Computed effects of residue swaps in a nanobody against Equ c 1

The target was the major allergen Equ c 1.

Target sequence: MKLLLLCLGLILVCAQQEENSDVAIRNFDISKISGEWYSIFLASDVKEKIEENGSMRVFVDVIRALDNSSLYAEYQTKVNGECTEFPMVFDKTEEDGVYSLNYDGYNVFRISEFENDEHIILYLVNFDKDRPFQLFEFYAREPDVSPEIKEEFVKIVQKRGIVKENIIDLTKIDRCFQLRGNGVAQA

Starting nanobody sequence: DVQLVESGGGLVQAGGSLRLSCAASGFTFRTSIMYWGRQAPGKGREWVSGIVLAGLYIYYASSVKGRFTISRDNAKNTLYLQMNNLKPEDTALYYCATILLLGPLDAPTGLYWGQGTQVTVSS

Computed backbone of the complex, before any changes:
């Protein structure tokens, strides 16, 4: 048994050496989630969901952790040239860092820290109709991030099979900033 | 390595039933999103049913809703598809698949497929 455990330990070290990730993606400490966030990127294998007037083309304003461990969030969206805002509640699941939401179908997603606690990635799977689709959302504490951070995000989503044309840099569009800070306190 | 091994296919008469199984290994099964898909001869793949976590959400294609039931046994790392009231148009290669929600985001893919089990429904 001791010799077997040593062999397993060596196998684990060899397996870790083959893992070549230059990007630090970690579980996000949810106690740090509350406050202002900015939508930096959208990426999906279903382009129509994130195009102009798409249901997933939304811009985060603020997230608050609730007492029951759910998350309250406020978003803006632009539909036919008009910016509007709406609230959402993300339901906690039994898995830490995993939430669910009914919005244009059923959604389940996880929140990961990207580089540091000022950047998060939401990796979401949607069950709308005949096939599931995936969606990546990149949020930052500031309205924009460095070109290097943008480049790393693009590498991540391309590894998941999302083509470059389906990756949208939201920092280059109208994100309805004039509506930010309009507190919608509806329980 | 992710492995998905389907079984339980076969020849059955219209109106009959089959139960498919998918044995999973090489990943954390209980936190996975699991699916059944199928491919009829000369046609593209279509999604049949999916199950999120321990049954938090269950999806069925309209063509099978009310006839097929997806379930999972997390203790046995096994996904099931109970197929009732089978029709000739259900004839296909049935395969299970997984999307690893909690897996590394920088892995080459999050979608994995089994080899499939043949279901043939005779009229």
């Amino acid at each position: 048994m001791k010799l077997l455990l040593l062999c397993l330990g060596l196998i684990l070290v060899c397996a870790q050496q083959e893992e070549n990730s230059d990007v630090a993606i970690r579980n996000f400490d949810i106690s740090k989630i509350s406050g202002e966030w900015y939508s930096i990127f959208l990426a999906s294998d279903v382009k129509e969901k994130i195009e102009e007037n798409g249901s997933m083309r939304v811009f985060v304003d603020v997230i608050r952790a609730l007492d029951n461990s759910s998350l309250y969030a406020e978003y803006q969206t632009k539909v036919n040239g008009e910016c509007t805002e709406f609230p959402m509640v993300f339901d906690k699941t039994e898995e830490d860092g995993v939430y669910s939401l009914n919005y244009d179908g059923y959604n389940v997603f996880r929140i990961s820290e990207f580089e540091n606690d000022e950047h998060i990635i939401l990796y979401l799977v949607n069950f709308d109709k005949d096939r599931p689709f995936q969606l990546f959302e990149f949020y930052a504490r500031e309205p924009d991030v460095s070109p290097e951070i943008k480049e790393e995000f693009v590498k991540i989503v391309q590894k998941r099979g999302i083509v470059k044309e389906n990756i949208i840099d939201l920092t280059k569009i109208d994100r309805c900033f004039q509506l930010r800070g309009n507190g919608v306190a509806q329980a | 390595d992710v492995q998905l091994v389907e079984s339980g296919g076969g020849l059955v008469q219209a109106g009959g039933s089959l139960r498919l199984s998918c044995a999973a290994s090489g990943f954390t099964f209980r936190t996975s999103i699991m699916y059944w898909g199928r491919q009829a001869p000369g046609k593209g793949r279509e999604w049949v049913s999916g199950i999120v976590l321990a049954g938090l959400y269950i999806y069925y294609a309209s063509s099978v809703k009310g006839r097929f039931t997806i379930s999972r046994d997390n203790a046995k790392n096994t996904l099931y598809l109970q197929m009732n009231n089978l029709k000739p148009e259900d004839t296909a290669l049935y395969y299970c698949a997984t999307i690893l929600l909690l897996g590394p985001l920088d892995a080459p893919t999050g979608l994995y497929w089994g080899q499939g089990t043949q279901v043939t429904v005779s009229s």

All structures and binding outcomes described here were predicted by computation, and none was measured experimentally.

The first trial made the swaps V52W/G103K in the starting nanobody, the initial template. In CDR2, V52 lay against target V108 and F127, while G103 in CDR3 formed a backbone hydrogen bond to target R110. The variant's predicted grip was far looser than before. It could not be placed reliably on the target, so no contacts were available to explain the loss.

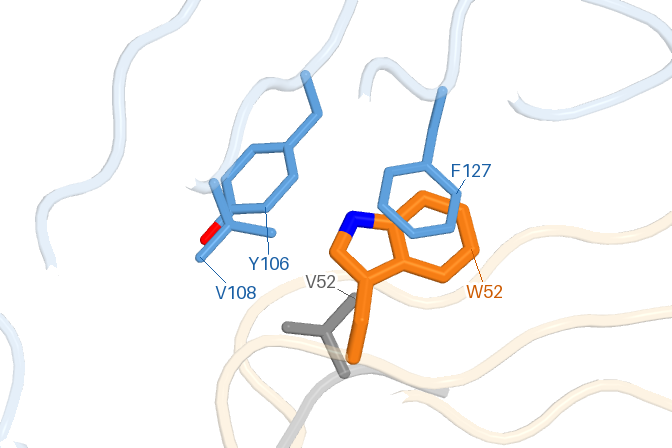
V52W overlaid on the template pose, with the old side chain gray, the new one orange and target Y106, V108 and F127 blue. Here and below, any dashes link polar atoms that lie close in one sampled model; the discussion ignores those that don't recur across predictions.

Trial 2 tested L102Y/P104D in CDR3. L102 had touched target V98 and R110, with a backbone hydrogen bond to the latter, and the P104 backbone had bonded to target R160. This variant was expected to bind far less tightly than the template. Its placement was again uncertain, and neither swap could be singled out.

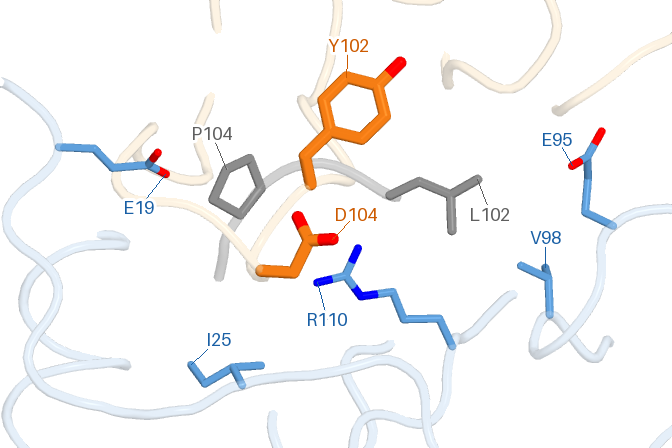
L102Y/P104D overlaid on the template pose, near target I25, E95, V98 and R110.

Trial 3, L101V, shortened a CDR3 residue that contacted target V98, F109 and Y123 and bonded through its backbone to R110. Introducing it was predicted to lower binding sharply. No dependable pose emerged, but valine may have been too short to fill this largely hydrophobic site.

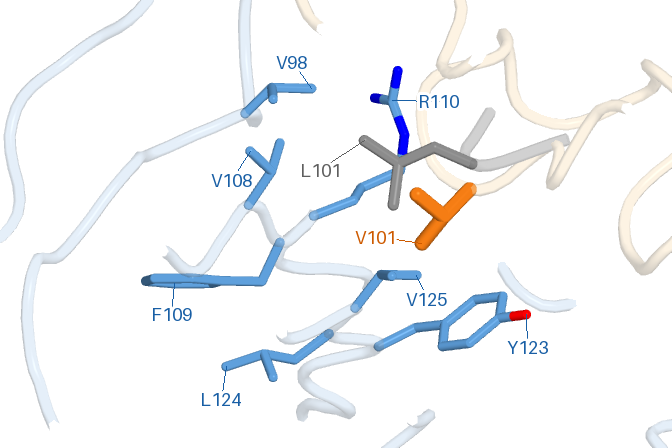
L101V among target V98, F109, R110 and Y123.

Trial 4 combined Y35M/G103A. Y35 in CDR1 had rested against target F127 and P132, and the G103 backbone had bonded to target R110. The modelled grip became far tighter, and this variant became the template. Both new residues kept those contacts. Elsewhere, binder T31 replaced R30 as a polar partner of target E95, the binder A107 backbone bonded to target R160, and binder Y59 lost its bond to target D130. Alanine may have stiffened CDR3, but its effect was not separated from that of methionine.

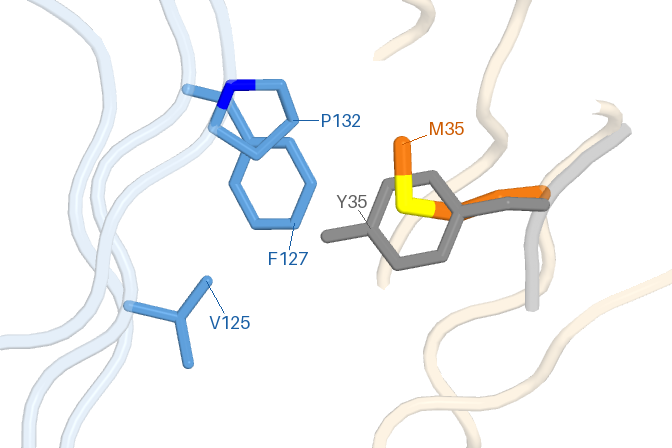
Y35M beside target V125, F127 and P132.

Trial 5 made I99T/T109S in CDR3, where I99 contacted target V125 and T109 grazed target R160. The variant was expected to bind less tightly than the template. T99 hydrogen-bonded to target Y123 and S109 made a backbone bond with target K159, but the V125 contact and the bond from binder A107 to R160 disappeared. The new polar contacts apparently did not repay those losses.

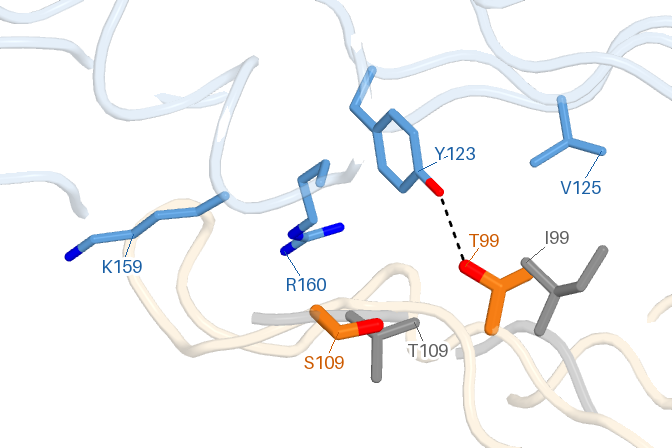
I99T/T109S with target Y123, V125, K159 and R160.

Trial 6 tested Y57N/D106M. Y57 in CDR2 had lain against target Y106 and F127, whereas D106 in CDR3 only brushed target I25 and K159. Introducing the pair greatly lowered computed binding. N57 touched and hydrogen-bonded to target Y106 but missed F127, and M106 found no lasting partner. Lost aromatic packing plausibly contributed.

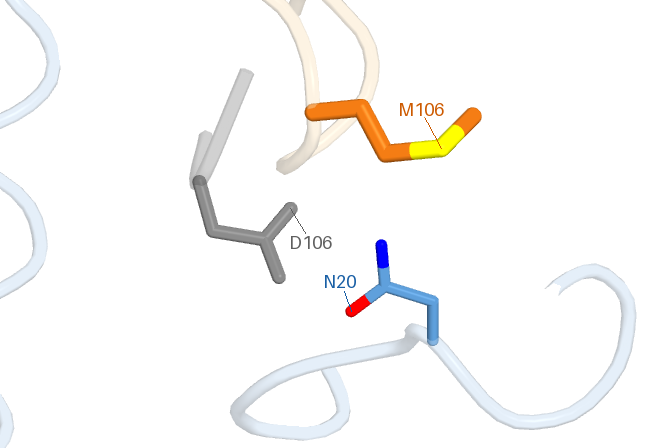
D106M near target N20, with the earlier binder overlaid on the new pose.

Trial 7, G110S, added a side chain to a CDR3 position in marginal contact with target R160. The predicted grip was tighter than before, and the variant became the template. S110 hydrogen-bonded to target Y123 and R160, while binder L105 reached target S112 and binder D106 engaged target I25 and K159. The hydroxyl probably helped anchor this stretch of the loop.

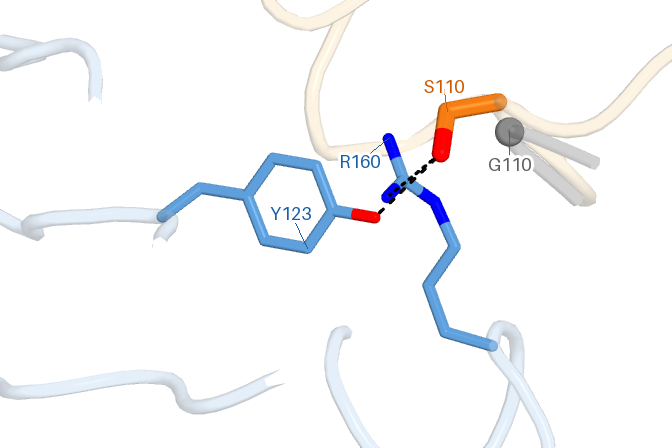
G110S with target Y123 and R160.

Trial 8 made L102R/S110F. L102 had contacted target E95, V98 and R110, and S110 had bonded to target Y123 and R160. The variant was expected to bind far less tightly than the template. R102 bonded to the target D96 backbone but no longer packed against target R110, although its own backbone bonded there. F110 traded the serine's hydrogen bonds for packing with target Y123, F136 and R160. Either those lost bonds or a positive charge near target R110 could have been costly.

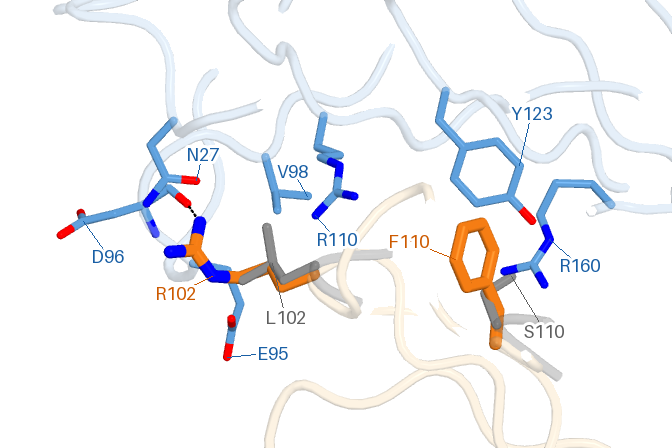
L102R/S110F with target E95, D96, V98, R110, Y123 and R160.

Trial 9, Y57D, replaced the ring that lay against target Y106 and F127. Introducing it lowered predicted binding. D57 retained only the Y106 contact, and binder V52 lost target V108. This single swap suggested that the two aromatic target residues were better matched by a ring than by a short, charged side chain.

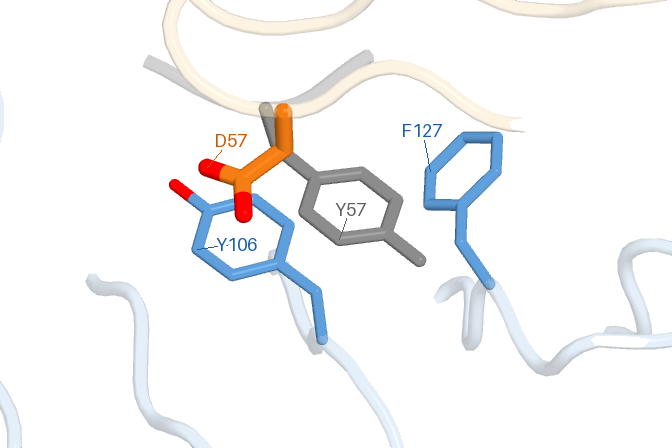
Y57D beside target Y106 and F127.

Trial 10 combined L53F/A107P. L53 in CDR2 had touched target T93 and V108, and the A107 backbone in CDR3 had bonded to target R160. The modelled grip was far looser than before. F53 instead met target E95 and V98, while P107 touched target K159 and lacked the R160 bond. Proline restricts the backbone and has no amide hydrogen, so it may have disturbed the loop.

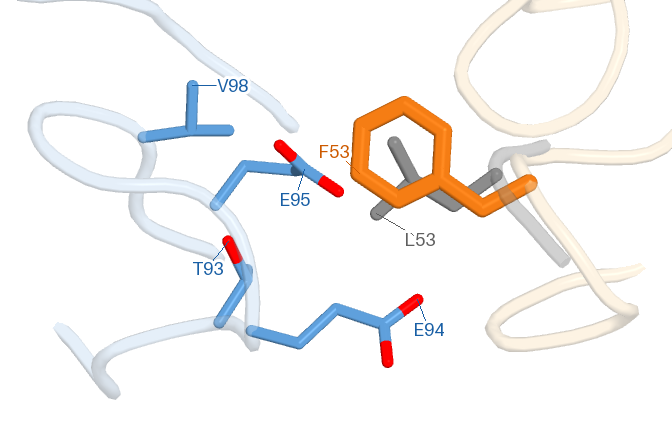
L53F near target T93, E94, E95 and V98, with the earlier binder overlaid on the new pose.

Trial 11 tested Y57L/L101F. Y57 had contacted target Y106 and F127, and L101 had sat among target V108, F109, R110 and Y123. The variant was expected to bind less tightly than the template. F101 additionally reached target V98 and V125, but L57 lost F127, as asparagine and aspartate had. That loss may have outweighed the added packing, although the larger ring could also have fitted poorly.

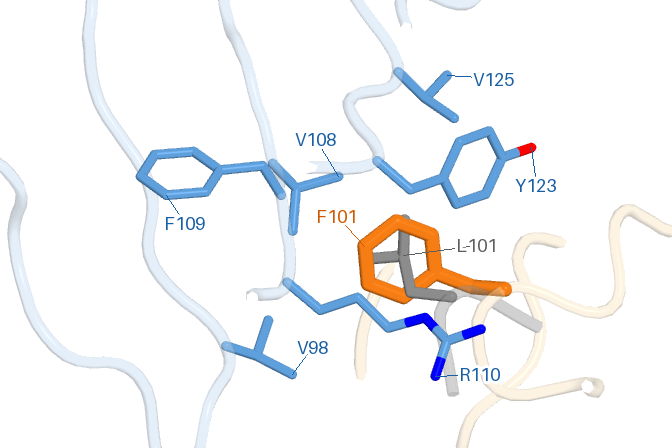
L101F among target V98, V108, F109, R110, Y123 and V125.

Trial 12, A107Q, changed a residue whose backbone bonded to target R160. Introducing it left predicted binding about the same. Q107 preserved that bond, although a few nearby contacts were lost, suggesting that the backbone mattered more here than the side chain.

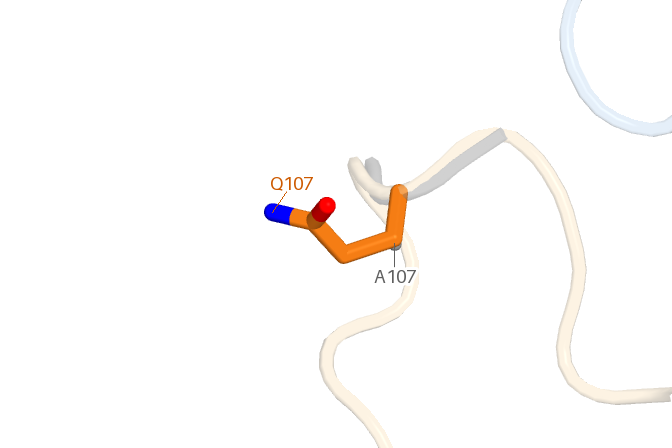
A107Q, with no target residue close enough to be drawn.

Trial 13 made T31I/L56F. T31 in CDR1 had hydrogen-bonded to target E95, and L56 in CDR2 had skimmed target Y106. The computed grip was neither appreciably tighter nor looser. I31 touched E95 without the bond, and F56 remained at the margin of Y106, so neither hydrophobic replacement appeared to find much new surface.

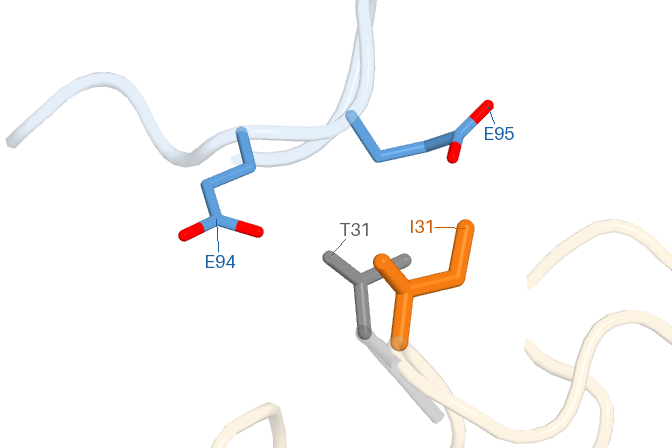
T31I beside target E94 and E95.

Trial 14 tested L53F, replacing the leucine against target T93 and V108. Taken alone, this swap was expected to give binding about as tight as the template's. F53 kept T93 and exchanged V108 for target V98. This tolerance pointed to proline, alone or in combination, as the likely source of the loss in trial 10.

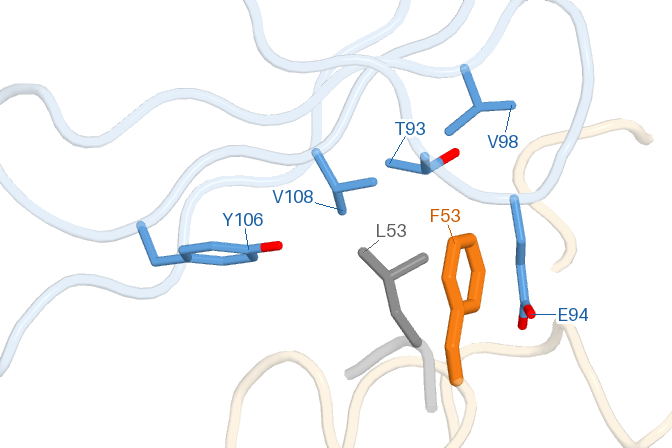
L53F with target T93, V98, Y106 and V108.

Trial 15 combined L56R/S110W. L56 had scarcely reached target Y106, while S110 had bonded to target Y123 and R160. Introducing the pair raised predicted binding, and the variant became the template. R56 formed a salt bridge with target E94, bonded to the target K92 backbone and touched T93. W110 gave up the serine's bonds but spread across target V125, F133, Q134 and R160. Charge pairing and broader packing could both have helped, but neither swap was tested separately.

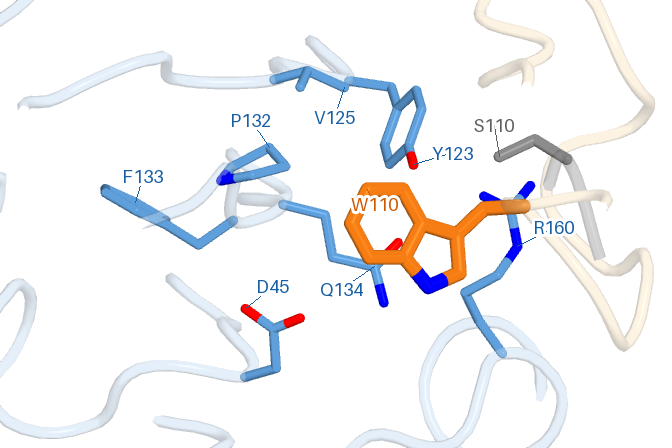
S110W among target Y123, V125, F133, Q134 and R160.

Trial 16 applied L101V to this template, in which L101 contacted target V98, V108, F109 and Y123. The modelled grip was looser than before. V101 kept the backbone bond to target R110 but packed only against F109 and R110, supporting the inference that the site needed leucine's reach.

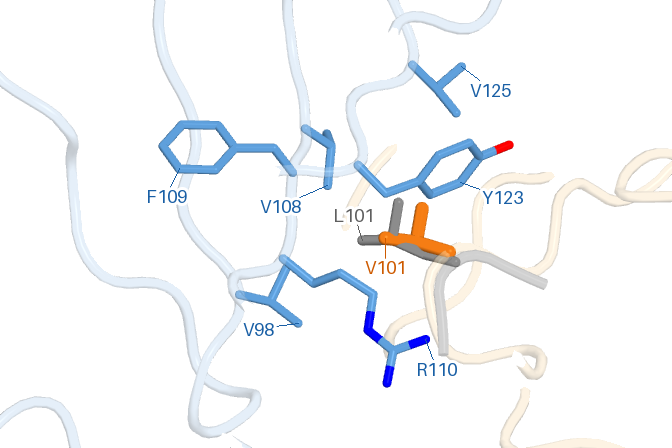
L101V with target V98, V108, F109, R110 and Y123.

Trial 17 made L102Y/D106K. L102 had touched target E95 and R110, while D106 had contacted target I156 and formed a salt bridge with K159. The variant was expected to bind far less tightly than the template. Y102 bonded to the target D96 backbone and, like arginine earlier, stopped packing against R110. K106 lost the salt bridge, although it bonded to target V23 and K159. Either the lost packing or the charge reversal could have been responsible.

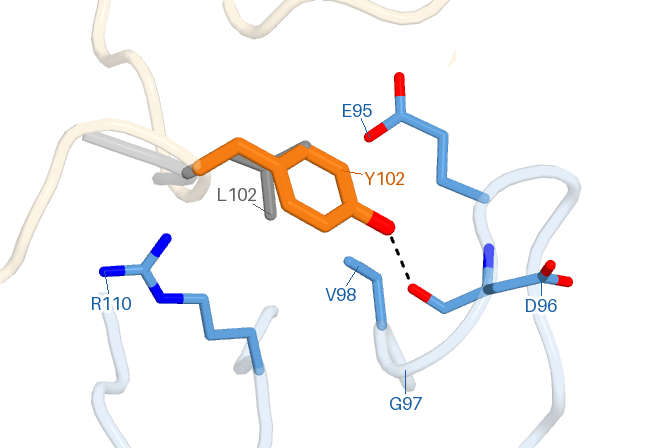
L102Y near target E95, D96, V98 and R110.

The best design came from trial 15. It carried Y35M/L56R/G103A/G110W relative to the starting nanobody and was predicted to bind far more tightly, with a confidently modelled interface.

Final nanobody sequence: DVQLVESGGGLVQAGGSLRLSCAASGFTFRTSIMMWGRQAPGKGREWVSGIVLAGRYIYYASSVKGRFTISRDNAKNTLYLQMNNLKPEDTALYYCATILLLAPLDAPTWLYWGQGTQVTVSS

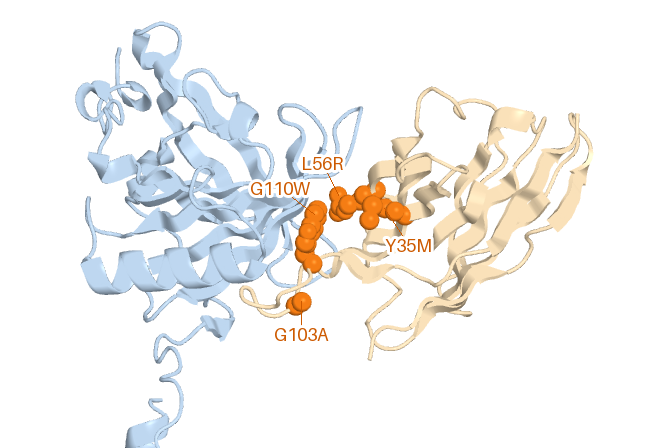
The final complex, with the target pale blue, the binder pale orange and side chains differing from the start shown as orange spheres.

Overall, the predictions favored an interface carried largely by CDR3. Leucine suited binder position 101, against target V98, V108, F109 and Y123, and position 102, against target R110, while binder L105, never varied, covered target I25, I121, Y123 and F136. Backbone bonds from this loop held target R110 and R160, and binder D106 paired with target K159. At binder position 110, serine improved on glycine, and tryptophan was favored together with an arginine at 56 that reached target E94. Binder M35 and A103 were likewise favored as a pair, and tyrosine at 57 best spanned target Y106 and F127.

The predictions disfavored shortening binder L101, removing the ring at 57 and, probably, placing proline at 107. Tyrosine or arginine at 102 appeared only in pairs that fared far worse, as did binder W52, K103, D104, M106, K106 and F110, so these warranted caution without being individually shown to be harmful.